How does a binder grip a surface of β-strands and loops where exposed valines and aromatic rings lie beside acidic side chains? It has to cover greasy patches while finding partners for the polar groups it takes away from water. That is the problem posed by this site on a DUF2642 domain-containing protein from Bacillaceae, and our binder is a nanobody. Every structure and change in binding described here is a computational prediction, not an observation.

The target: MTKEIKIDNKKGGKKMNYDLFIVLSGLLGRTVTVSTDFAPVTGILSSIQFDYIVINEAAGTVVFVPTLAINSVREPI

The starting nanobody: QLQLQESGPGLVKPSETLSLTCTVSGGSVLSSNYFSSWIRQPPGKGLEWIGHIDHDEIPKYNPSLKNRVTISVDTSKNQFSLKLSSVTAADTAVYYCARGLPPIHRVDSRGQGTLVTVSS

Predicted starting complex, target first:
């Protein structure tokens, strides 16, 4: 079973940013799948910044994902 | 095949400007499908996005660097550059130049990295 944390992406964005930081802080260093406005990204969550996160994909590719583009975060099975 | 190589001084004094150049070979520094990017990794920490410049030479910078960043392109030399002003010890890191894929910044290629130490 996969636990998915959906991000309430309301206009204005401030509450979402704080809630998002709390959720992501618990997942730092773990493998996550992040659903975005574009393509989903899966890899190790290696850094959390105010405007973006860093995900290291299994092939060694680094992805910088804007926090406002994040729709959900889950740990893959 | 596309290659990126960082060059510049490995030691910079506090309050001065860190200046690096990335030389691109096997491809163009300006390409409509890619970002030319600078990232860094402080010792023992994760990768930090510094900024990028797109094919129209429009830059975007990490706001946490407090407007200390300038990225520019020299197409005649197929190079792009980083200037980071007013450095402190917190700016000590391995600096990488990279090519990224829009719209989220997926790093497609990056250089070997160069250590820049900020020290008296």
């Amino acid at each position: 079973m996969t636990k998915e944390i959906k991000i309430d992406n309301k206009k204005g964005g401030k509450k979402m940013n704080y809630d998002l930081f709390i959720v992501l802080s618990g997942l730092l260093g773990r493998t996550v799948t992040v659903s975005t406005d574009f393509a989903p990204v899966t890899g190790i969550l290696s850094s959390i910044q105010f405007d973006y996160i860093v995900i290291n994909e299994a092939a060694g590719t680094v992805v910088f994902v804007p926090t406002l583009a994040i729709n959900s975060v889950r740990e893959p099975i | 095949q596309l290659q990126l190589q960082e060059s510049g001084p490995g030691l910079v004094k506090p309050s001065e400007t860190l200046s690096l150049t990335c030389t691109v070979s096997g491809g163009s520094v300006l390409s409509s499908n890619y970002f030319s990017s600078w990232i860094r990794q402080p010792p023992g920490k994760g990768l930090e996005w510094i900024g990028h410049i797109d094919h129209d030479e429009i830059p975007k910078y990490n706001p946490s660097l407090k407007n200390r960043v300038t990225i520019s392109v020299d197409t005649s030399k197929n190079q792009f550059s980083l200037k980071l002003s007013s450095v402190t010890a917190a700016d000590t890191a391995v600096y990488y130049c990279a090519r990224g894929l829009p719209p989220i910044h997926r790093v497609d290629s990056r250089g070997q990295g160069t250590l820049v130490t900020v020290s008296s």

Numbering runs sequentially along each chain, not by an antibody scheme. At the start, the binder's CDR3 loop follows a target strand, with backbone hydrogen bonds from His105 to target Phe64 and from Val107 to target Val62. In the binder's framework, Ile39, Leu47 and Trp49 together cover target Tyr52, Val62 and Phe64, while binder Trp49 and Asn62 form hydrogen bonds to that tyrosine. Each candidate is built from, and compared with, the best design so far, the incumbent.

What happens with isoleucine in place of binder Val107, which rests against target Val62 and Phe64? Predicted affinity is about the same, and the starting design stays. Isoleucine keeps those contacts and the backbone hydrogen bond, though binder Ile104 loses touch with target Phe38. The extra carbon seems to offer little.

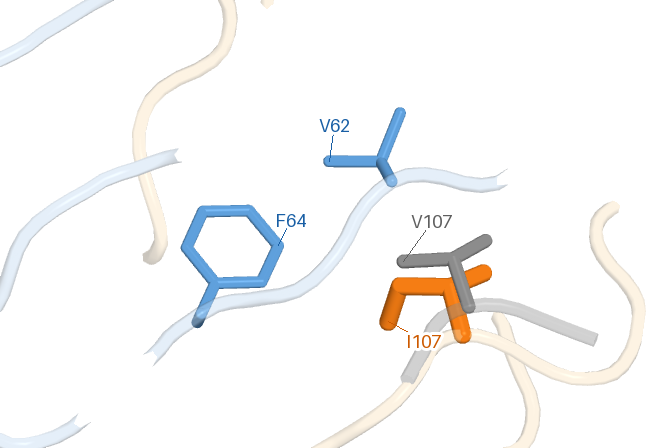
Isoleucine in place of binder Val107, with the old side chain gray, the new one orange, and target Val62 and Phe64 blue. Each close-up shows one of several predicted models, with close polar atoms joined by dashes; the text counts only contacts that most of the models share.

What about leucine in place of binder Gly100, which has no steady contact, and arginine in place of His105, which lies on target Phe64? This candidate is predicted to bind far better and becomes the incumbent. Leu100 reaches target Phe64, Arg105 keeps the histidine's contacts and adds target Pro66, and binder Pro63 settles against target Phe50 and Asp51. Fuller burial of the Phe64 region is a plausible reason, though neither substitution can be credited alone.

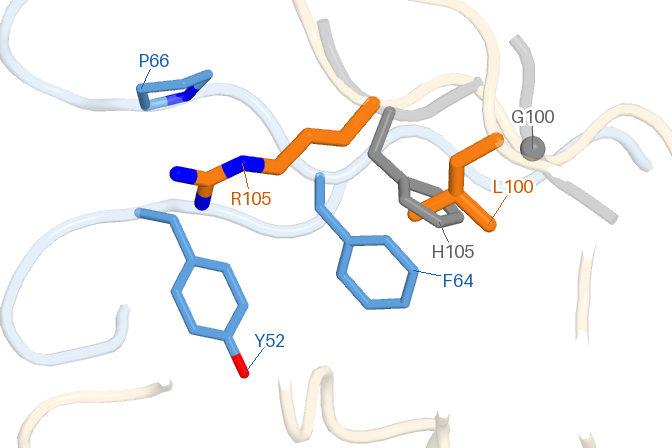
Leucine in place of binder Gly100 and arginine in place of His105, with target Tyr52, Phe64 and Pro66.

In this incumbent, binder Pro59 has no steady partner, Pro103 touches target Phe38, and Ile104 touches target Val63. What follows from threonine in place of Pro59, glycine in place of Pro103 and valine in place of Ile104? Predicted affinity increases, and all three are carried forward. Thr59 makes no steady contact and Gly103 only grazes target Phe38 and Pro66, but Val104 nestles among target Thr36, Phe38, Val41 and Val63. Perhaps a flexible glycine lets its compact neighbour fit there, although the effects cannot be separated.

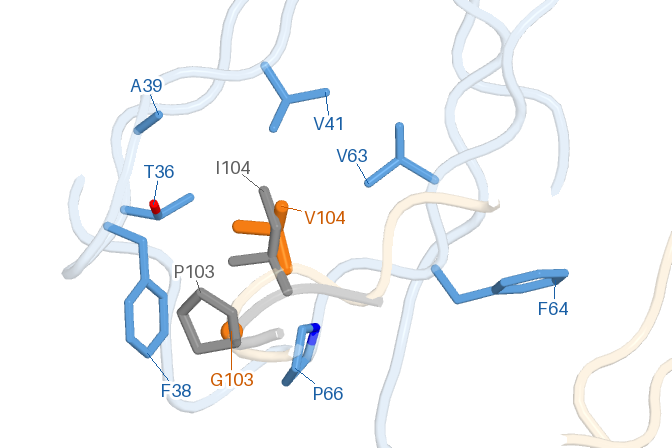
Glycine in place of binder Pro103 and valine in place of Ile104, near target Thr36, Phe38, Val41 and Val63.

Does tyrosine in place of binder Phe35, a CDR1 residue with no steady target contact, make a difference? The predicted effect is roughly neutral, so the incumbent stands. The tyrosine also finds no partner, which probably explains why its hydroxyl matters little.

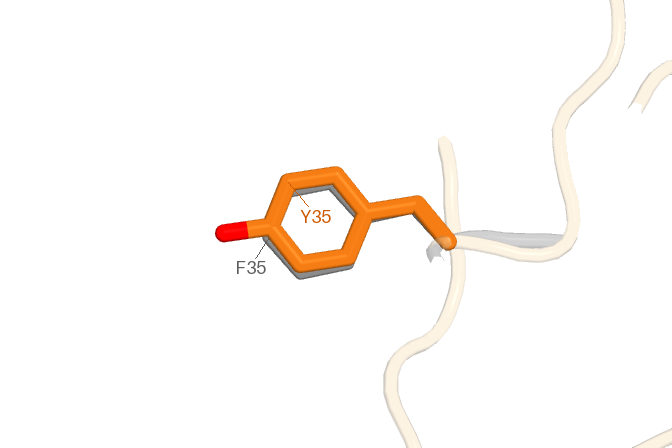
Tyrosine in place of binder Phe35, with no target residue near enough to draw.

Binder Gly103 brushes target Phe38 and Pro66, while Arg105 lies over target Phe64 and Pro66. How does a candidate fare with arginine in place of Gly103 and lysine in place of Arg105? It is predicted to bind far worse and is dropped. No reliable arrangement of the complex emerges, so contacts cannot tell us which substitution is responsible.

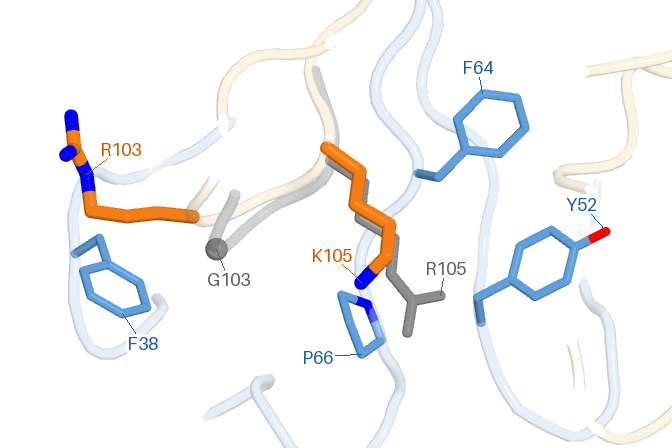
Arginine in place of binder Gly103 and lysine in place of Arg105, with target Phe38, Tyr52, Phe64 and Pro66.

Binder Arg106 forms a salt bridge with target Glu57 and leans on target Thr61 and Val63. What does tyrosine in place of Arg106 do? It is computed to be strongly unfavorable, and arginine stays. The binder's placement becomes uncertain, but a likely cost is the charge pair, which a neutral ring cannot supply.

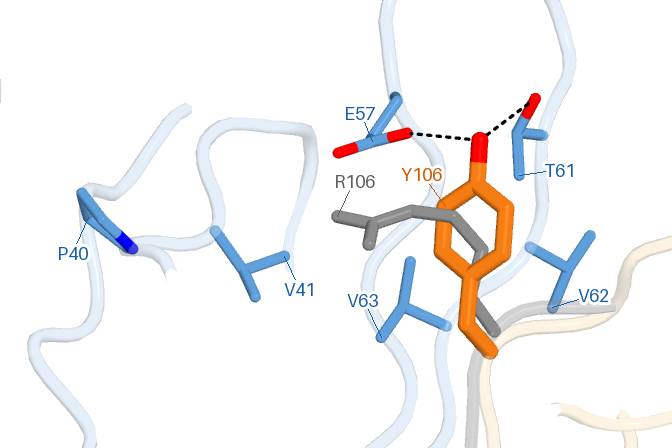
Tyrosine in place of binder Arg106, near target Glu57, Thr61 and Val63.

And alanine in place of binder Pro102, a CDR3 residue without steady target contact? This is predicted to boost binding, and Ala102 joins the incumbent. The alanine has no steady contact either, but binder Arg106 now rests against target Glu57 as well as pairing with its charge. Removing the proline ring may let the loop adjust, an indirect effect that the contacts only hint at.

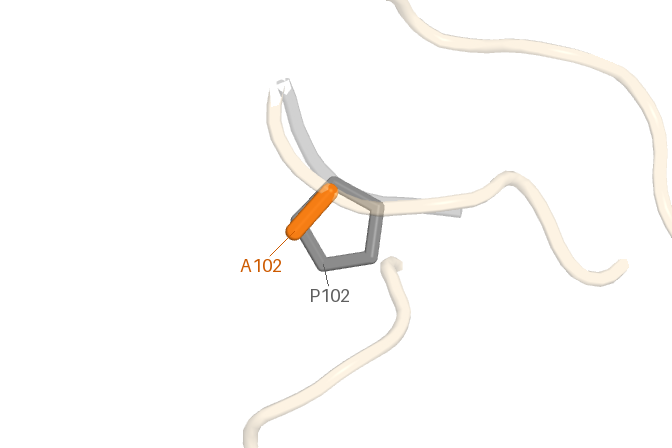
Alanine in place of binder Pro102, with no target residue close enough to show.

What should we expect from leucine in place of binder Gly103, which skims target Phe38 and Pro66, with isoleucine in place of Val107, which sits on target Val62 and Phe64? Predicted affinity decreases sharply, and neither is kept. Ile107 preserves the valine's contacts and Leu103 meets target Phe38, but binder Val104 loses target Thr36, Val41 and Val63. Since Ile107 was about neutral earlier, suspicion falls on the leucine displacing its neighbour.

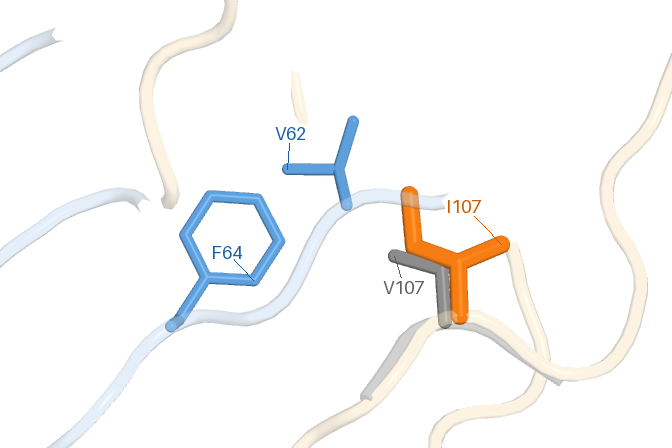
Isoleucine in place of binder Val107, with target Val62 and Phe64.

Next to the lightly engaged Gly103, binder Val104 occupies the patch formed by target Thr36, Phe38, Val41 and Val63. What comes of tyrosine in place of Gly103 and methionine in place of Val104? The predicted effect is strongly negative, and the incumbent holds. Tyr103 lies against target Phe38, but Met104 only skims the surface. Binder Lys60 loses the salt bridge it makes to target Asp51 in the incumbent, while binder Pro63 and Arg105 part from target Phe50 and Pro66, respectively. The added bulk may shift the whole binder.

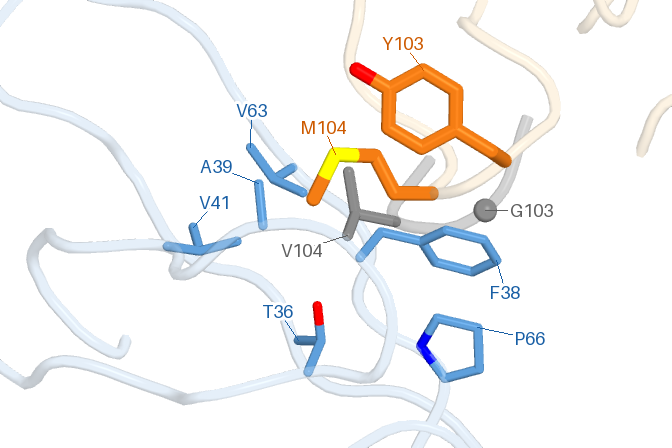
Tyrosine in place of binder Gly103 and methionine in place of Val104, near target Thr36, Phe38, Val41 and Val63.

With Ala102 present, how does tyrosine in place of binder Arg106 fare, given that the arginine touches target Glu57, Thr61 and Val63? The candidate is again predicted to bind far worse and is set aside. It has no dependable bound position, suggesting that the altered loop still needs its salt bridge.

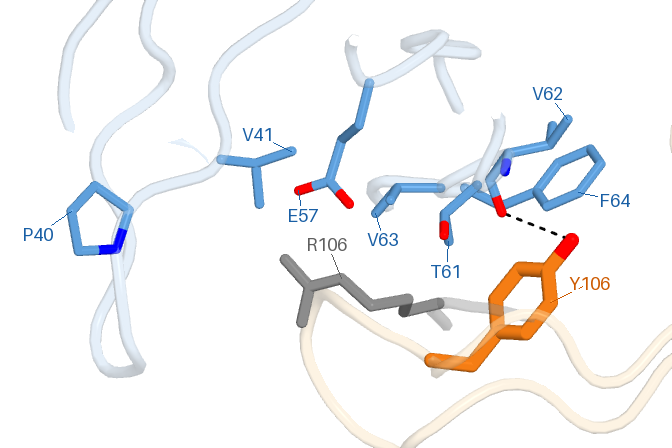
Tyrosine in place of binder Arg106 in the Ala102 design, near target Glu57, Thr61 and Val63.

What of threonine in place of binder Val104, amid target Thr36, Phe38, Val41 and Val63? This is predicted to diminish binding greatly, so valine remains. Thr104 makes only glancing contacts, and binder Pro63 leaves target Phe50. Threonine has nearly valine's shape, so the likely trouble is a hydroxyl where the mostly nonpolar patch suits a methyl.

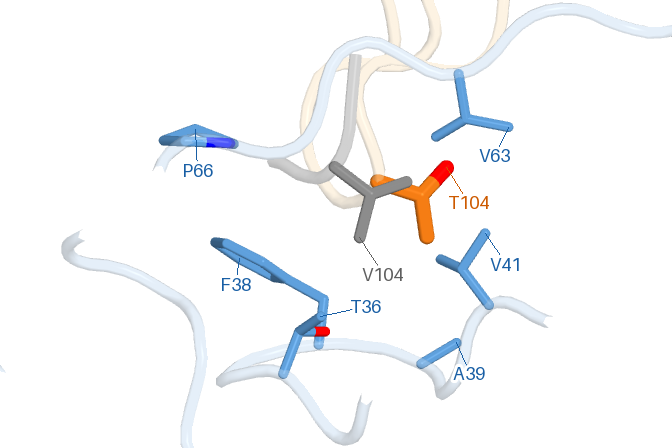
Threonine in place of binder Val104, near target Thr36, Phe38, Val41 and Val63.

Binder Gly103 grazes target Phe38, Val104 fills the adjoining patch, and Arg105 covers target Phe64 and Pro66. What happens with proline in place of Gly103, isoleucine in place of Val104 and phenylalanine in place of Arg105? The combination is computed to be highly unfavorable and is discarded. Pro103 touches target Phe38, Ile104 holds the patch except for target Val63, and Phe105 keeps target Phe64 but not Pro66. Binder Lys60, Asn62 and Pro63 also lose their links to target Asp51, Tyr52 and Phe50, respectively, suggesting that the disturbance spreads beyond the loop.

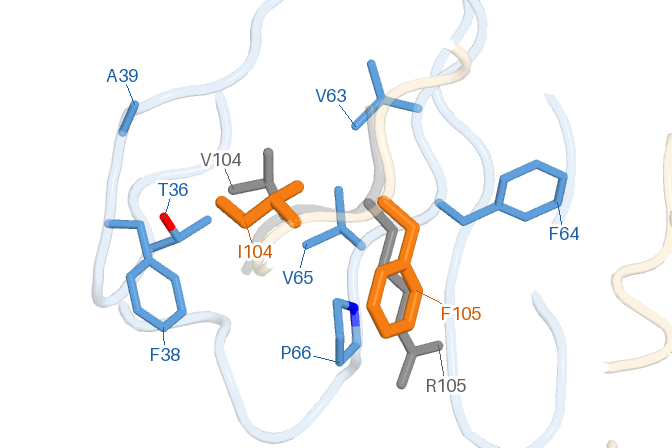
Isoleucine in place of binder Val104 and phenylalanine in place of Arg105, near target Phe38, Val63, Phe64 and Pro66.

What does arginine in place of binder Gly103 do alone, where glycine scarcely meets target Phe38 and Pro66? Predicted affinity decreases steeply, and glycine stays. Arg103 gains target Phe38, but binder Val104 loses that ring and target Thr36, and binder Lys60 loses its bridge to target Asp51. A large side chain at 103 appears to compete with Val104 for room.

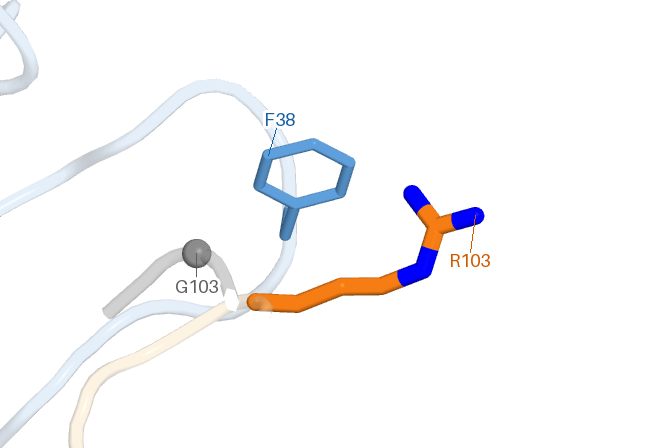
Arginine in place of binder Gly103, with target Phe38.

How about tryptophan in place of binder Arg106, the partner of target Glu57, Thr61 and Val63? The predicted effect is large and negative, leaving the incumbent unchanged. The modelled complex is too uncertain to read, but a broad ring presumably cannot make up for the missing charge.

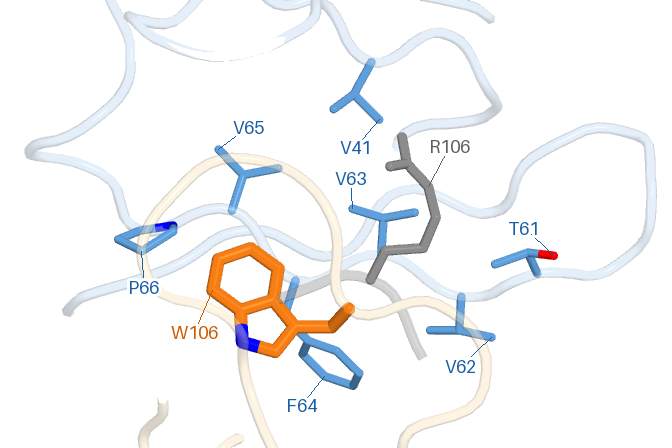
Tryptophan in place of binder Arg106, near target Val41, Thr61 and Val63.

And glutamate in place of binder Arg106, at that same salt bridge with target Glu57? This candidate is predicted to bind much worse and is not kept. Its position is unresolved, although repulsion between neighbouring carboxylates would be a natural explanation.

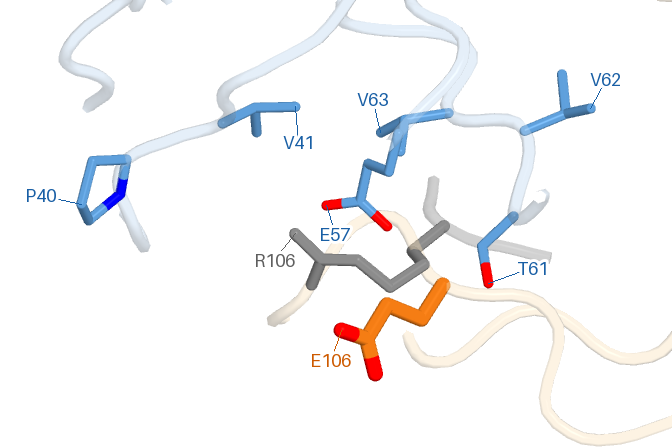
Glutamate in place of binder Arg106, laid onto the earlier design's pose, near target Glu57, Thr61 and Val63.

Binder Arg105 bonds to target Phe64 through its backbone and rests on both that residue and target Pro66. What follows from isoleucine in place of Arg105? It is predicted to diminish binding severely, and arginine is retained. No trustworthy structure shows why. A short, branched side chain may be unable to span the surface as arginine does.

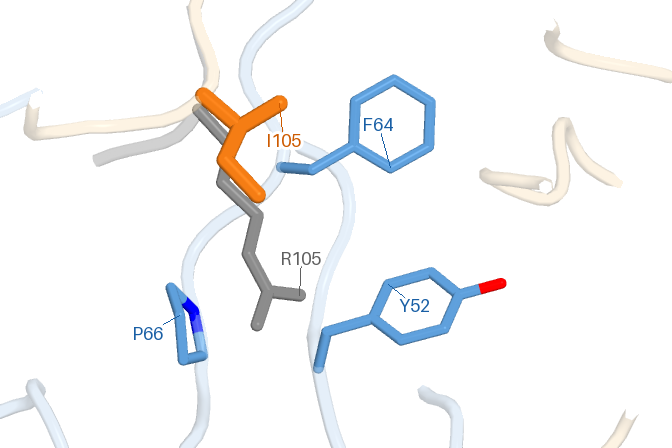
Isoleucine in place of binder Arg105, with target Tyr52, Phe64 and Pro66.

What does methionine in place of binder Val104 do by itself, among target Thr36, Phe38, Val41 and Val63? It is computed to be very unfavorable, so the incumbent stands. Met104 trades target Thr36 for Ala39 and keeps the rest, while binder Arg106 loses its close packing with target Glu57. Being nonpolar is apparently not enough, and the longer chain may nudge the loop out of position.

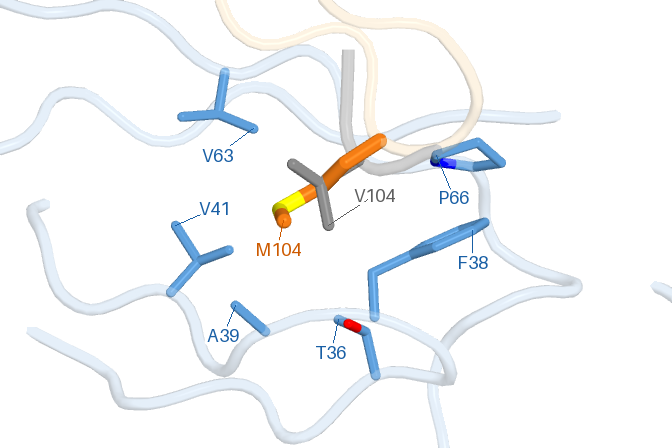
Methionine in place of binder Val104, near target Thr36, Phe38, Ala39, Val41 and Val63.

Binder Gly103 lightly meets target Phe38 and Pro66, and Arg105 spans target Phe64 and Pro66. What if the starting residues return, with proline in place of Gly103 and histidine in place of Arg105? Predicted affinity decreases greatly, and the pair is rejected. Pro103 contacts target Phe38, and His105 holds target Phe64 without Pro66. Binder Lys60 loses its salt bridge, Val104 leaves target Val41, and Arg106 sits less snugly on target Glu57. A stiffer loop, a shorter reach or both could be responsible.

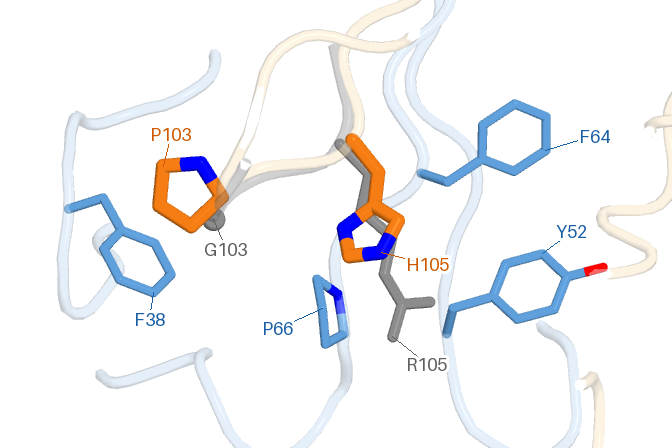
Proline in place of binder Gly103 and histidine in place of Arg105, with target Phe38, Tyr52, Phe64 and Pro66.

Binder Lys60 pairs with target Asp51, and binder Arg106 with target Glu57. What results from histidine in place of Lys60 and phenylalanine in place of Arg106? The candidate is predicted to bind far worse, and the incumbent remains. No convincing bound arrangement appears. Lost charge pairing is a likely cause, but the other replacements of Arg106 are so costly alone that the share of Lys60 is unknown.

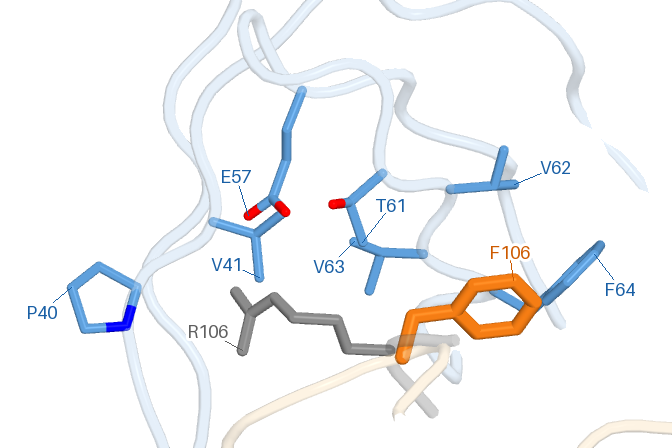
Phenylalanine in place of binder Arg106, laid onto the earlier design's pose, near target Glu57, Thr61 and Val63.

The best design overall is therefore the one carrying Thr59, Leu100, Ala102, Gly103, Val104 and Arg105. It is predicted to bind far better than the start, and its interface is modelled with confidence.

Its sequence: QLQLQESGPGLVKPSETLSLTCTVSGGSVLSSNYFSSWIRQPPGKGLEWIGHIDHDEITKYNPSLKNRVTISVDTSKNQFSLKLSSVTAADTAVYYCARLLAGVRRVDSRGQGTLVTVSS

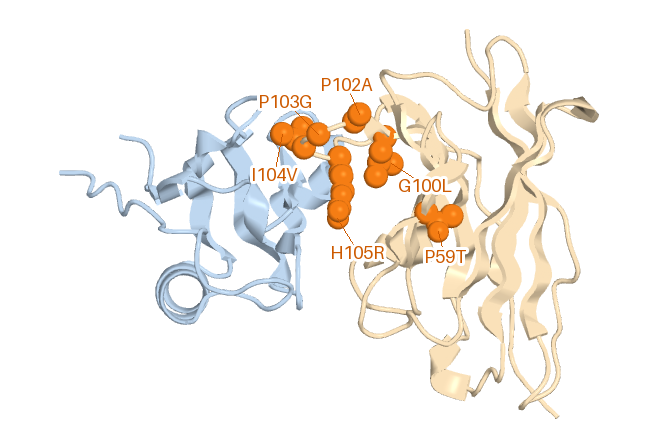
The whole final complex, with the target pale blue, the binder pale orange, and side chains that differ from the start as orange spheres.

So what does this target want from a binder? The predictions favor a CDR3 whose backbone at 105 and 107 pairs with target Phe64 and Val62, supported by nonpolar framework residues at 39, 47 and 49 over target Tyr52, Val62 and Phe64. They favor a compact, nonpolar valine at binder position 104, arginine at 105 reaching across target Phe64 and Pro66, and arginine at 106 to meet target Glu57. Position 107 appears to accept valine or isoleucine. Binder Lys60, Asn62 and Pro63 complete the interface around target Phe50, Asp51 and Tyr52, though none is tested alone.

The predictions also favor small residues that scarcely meet the target, alanine at binder position 102 and glycine at 103, probably because they let the loop settle. They disfavor bulk at 103, a polar or longer side chain at 104, isoleucine at 105, and aromatic or acidic replacements at 106.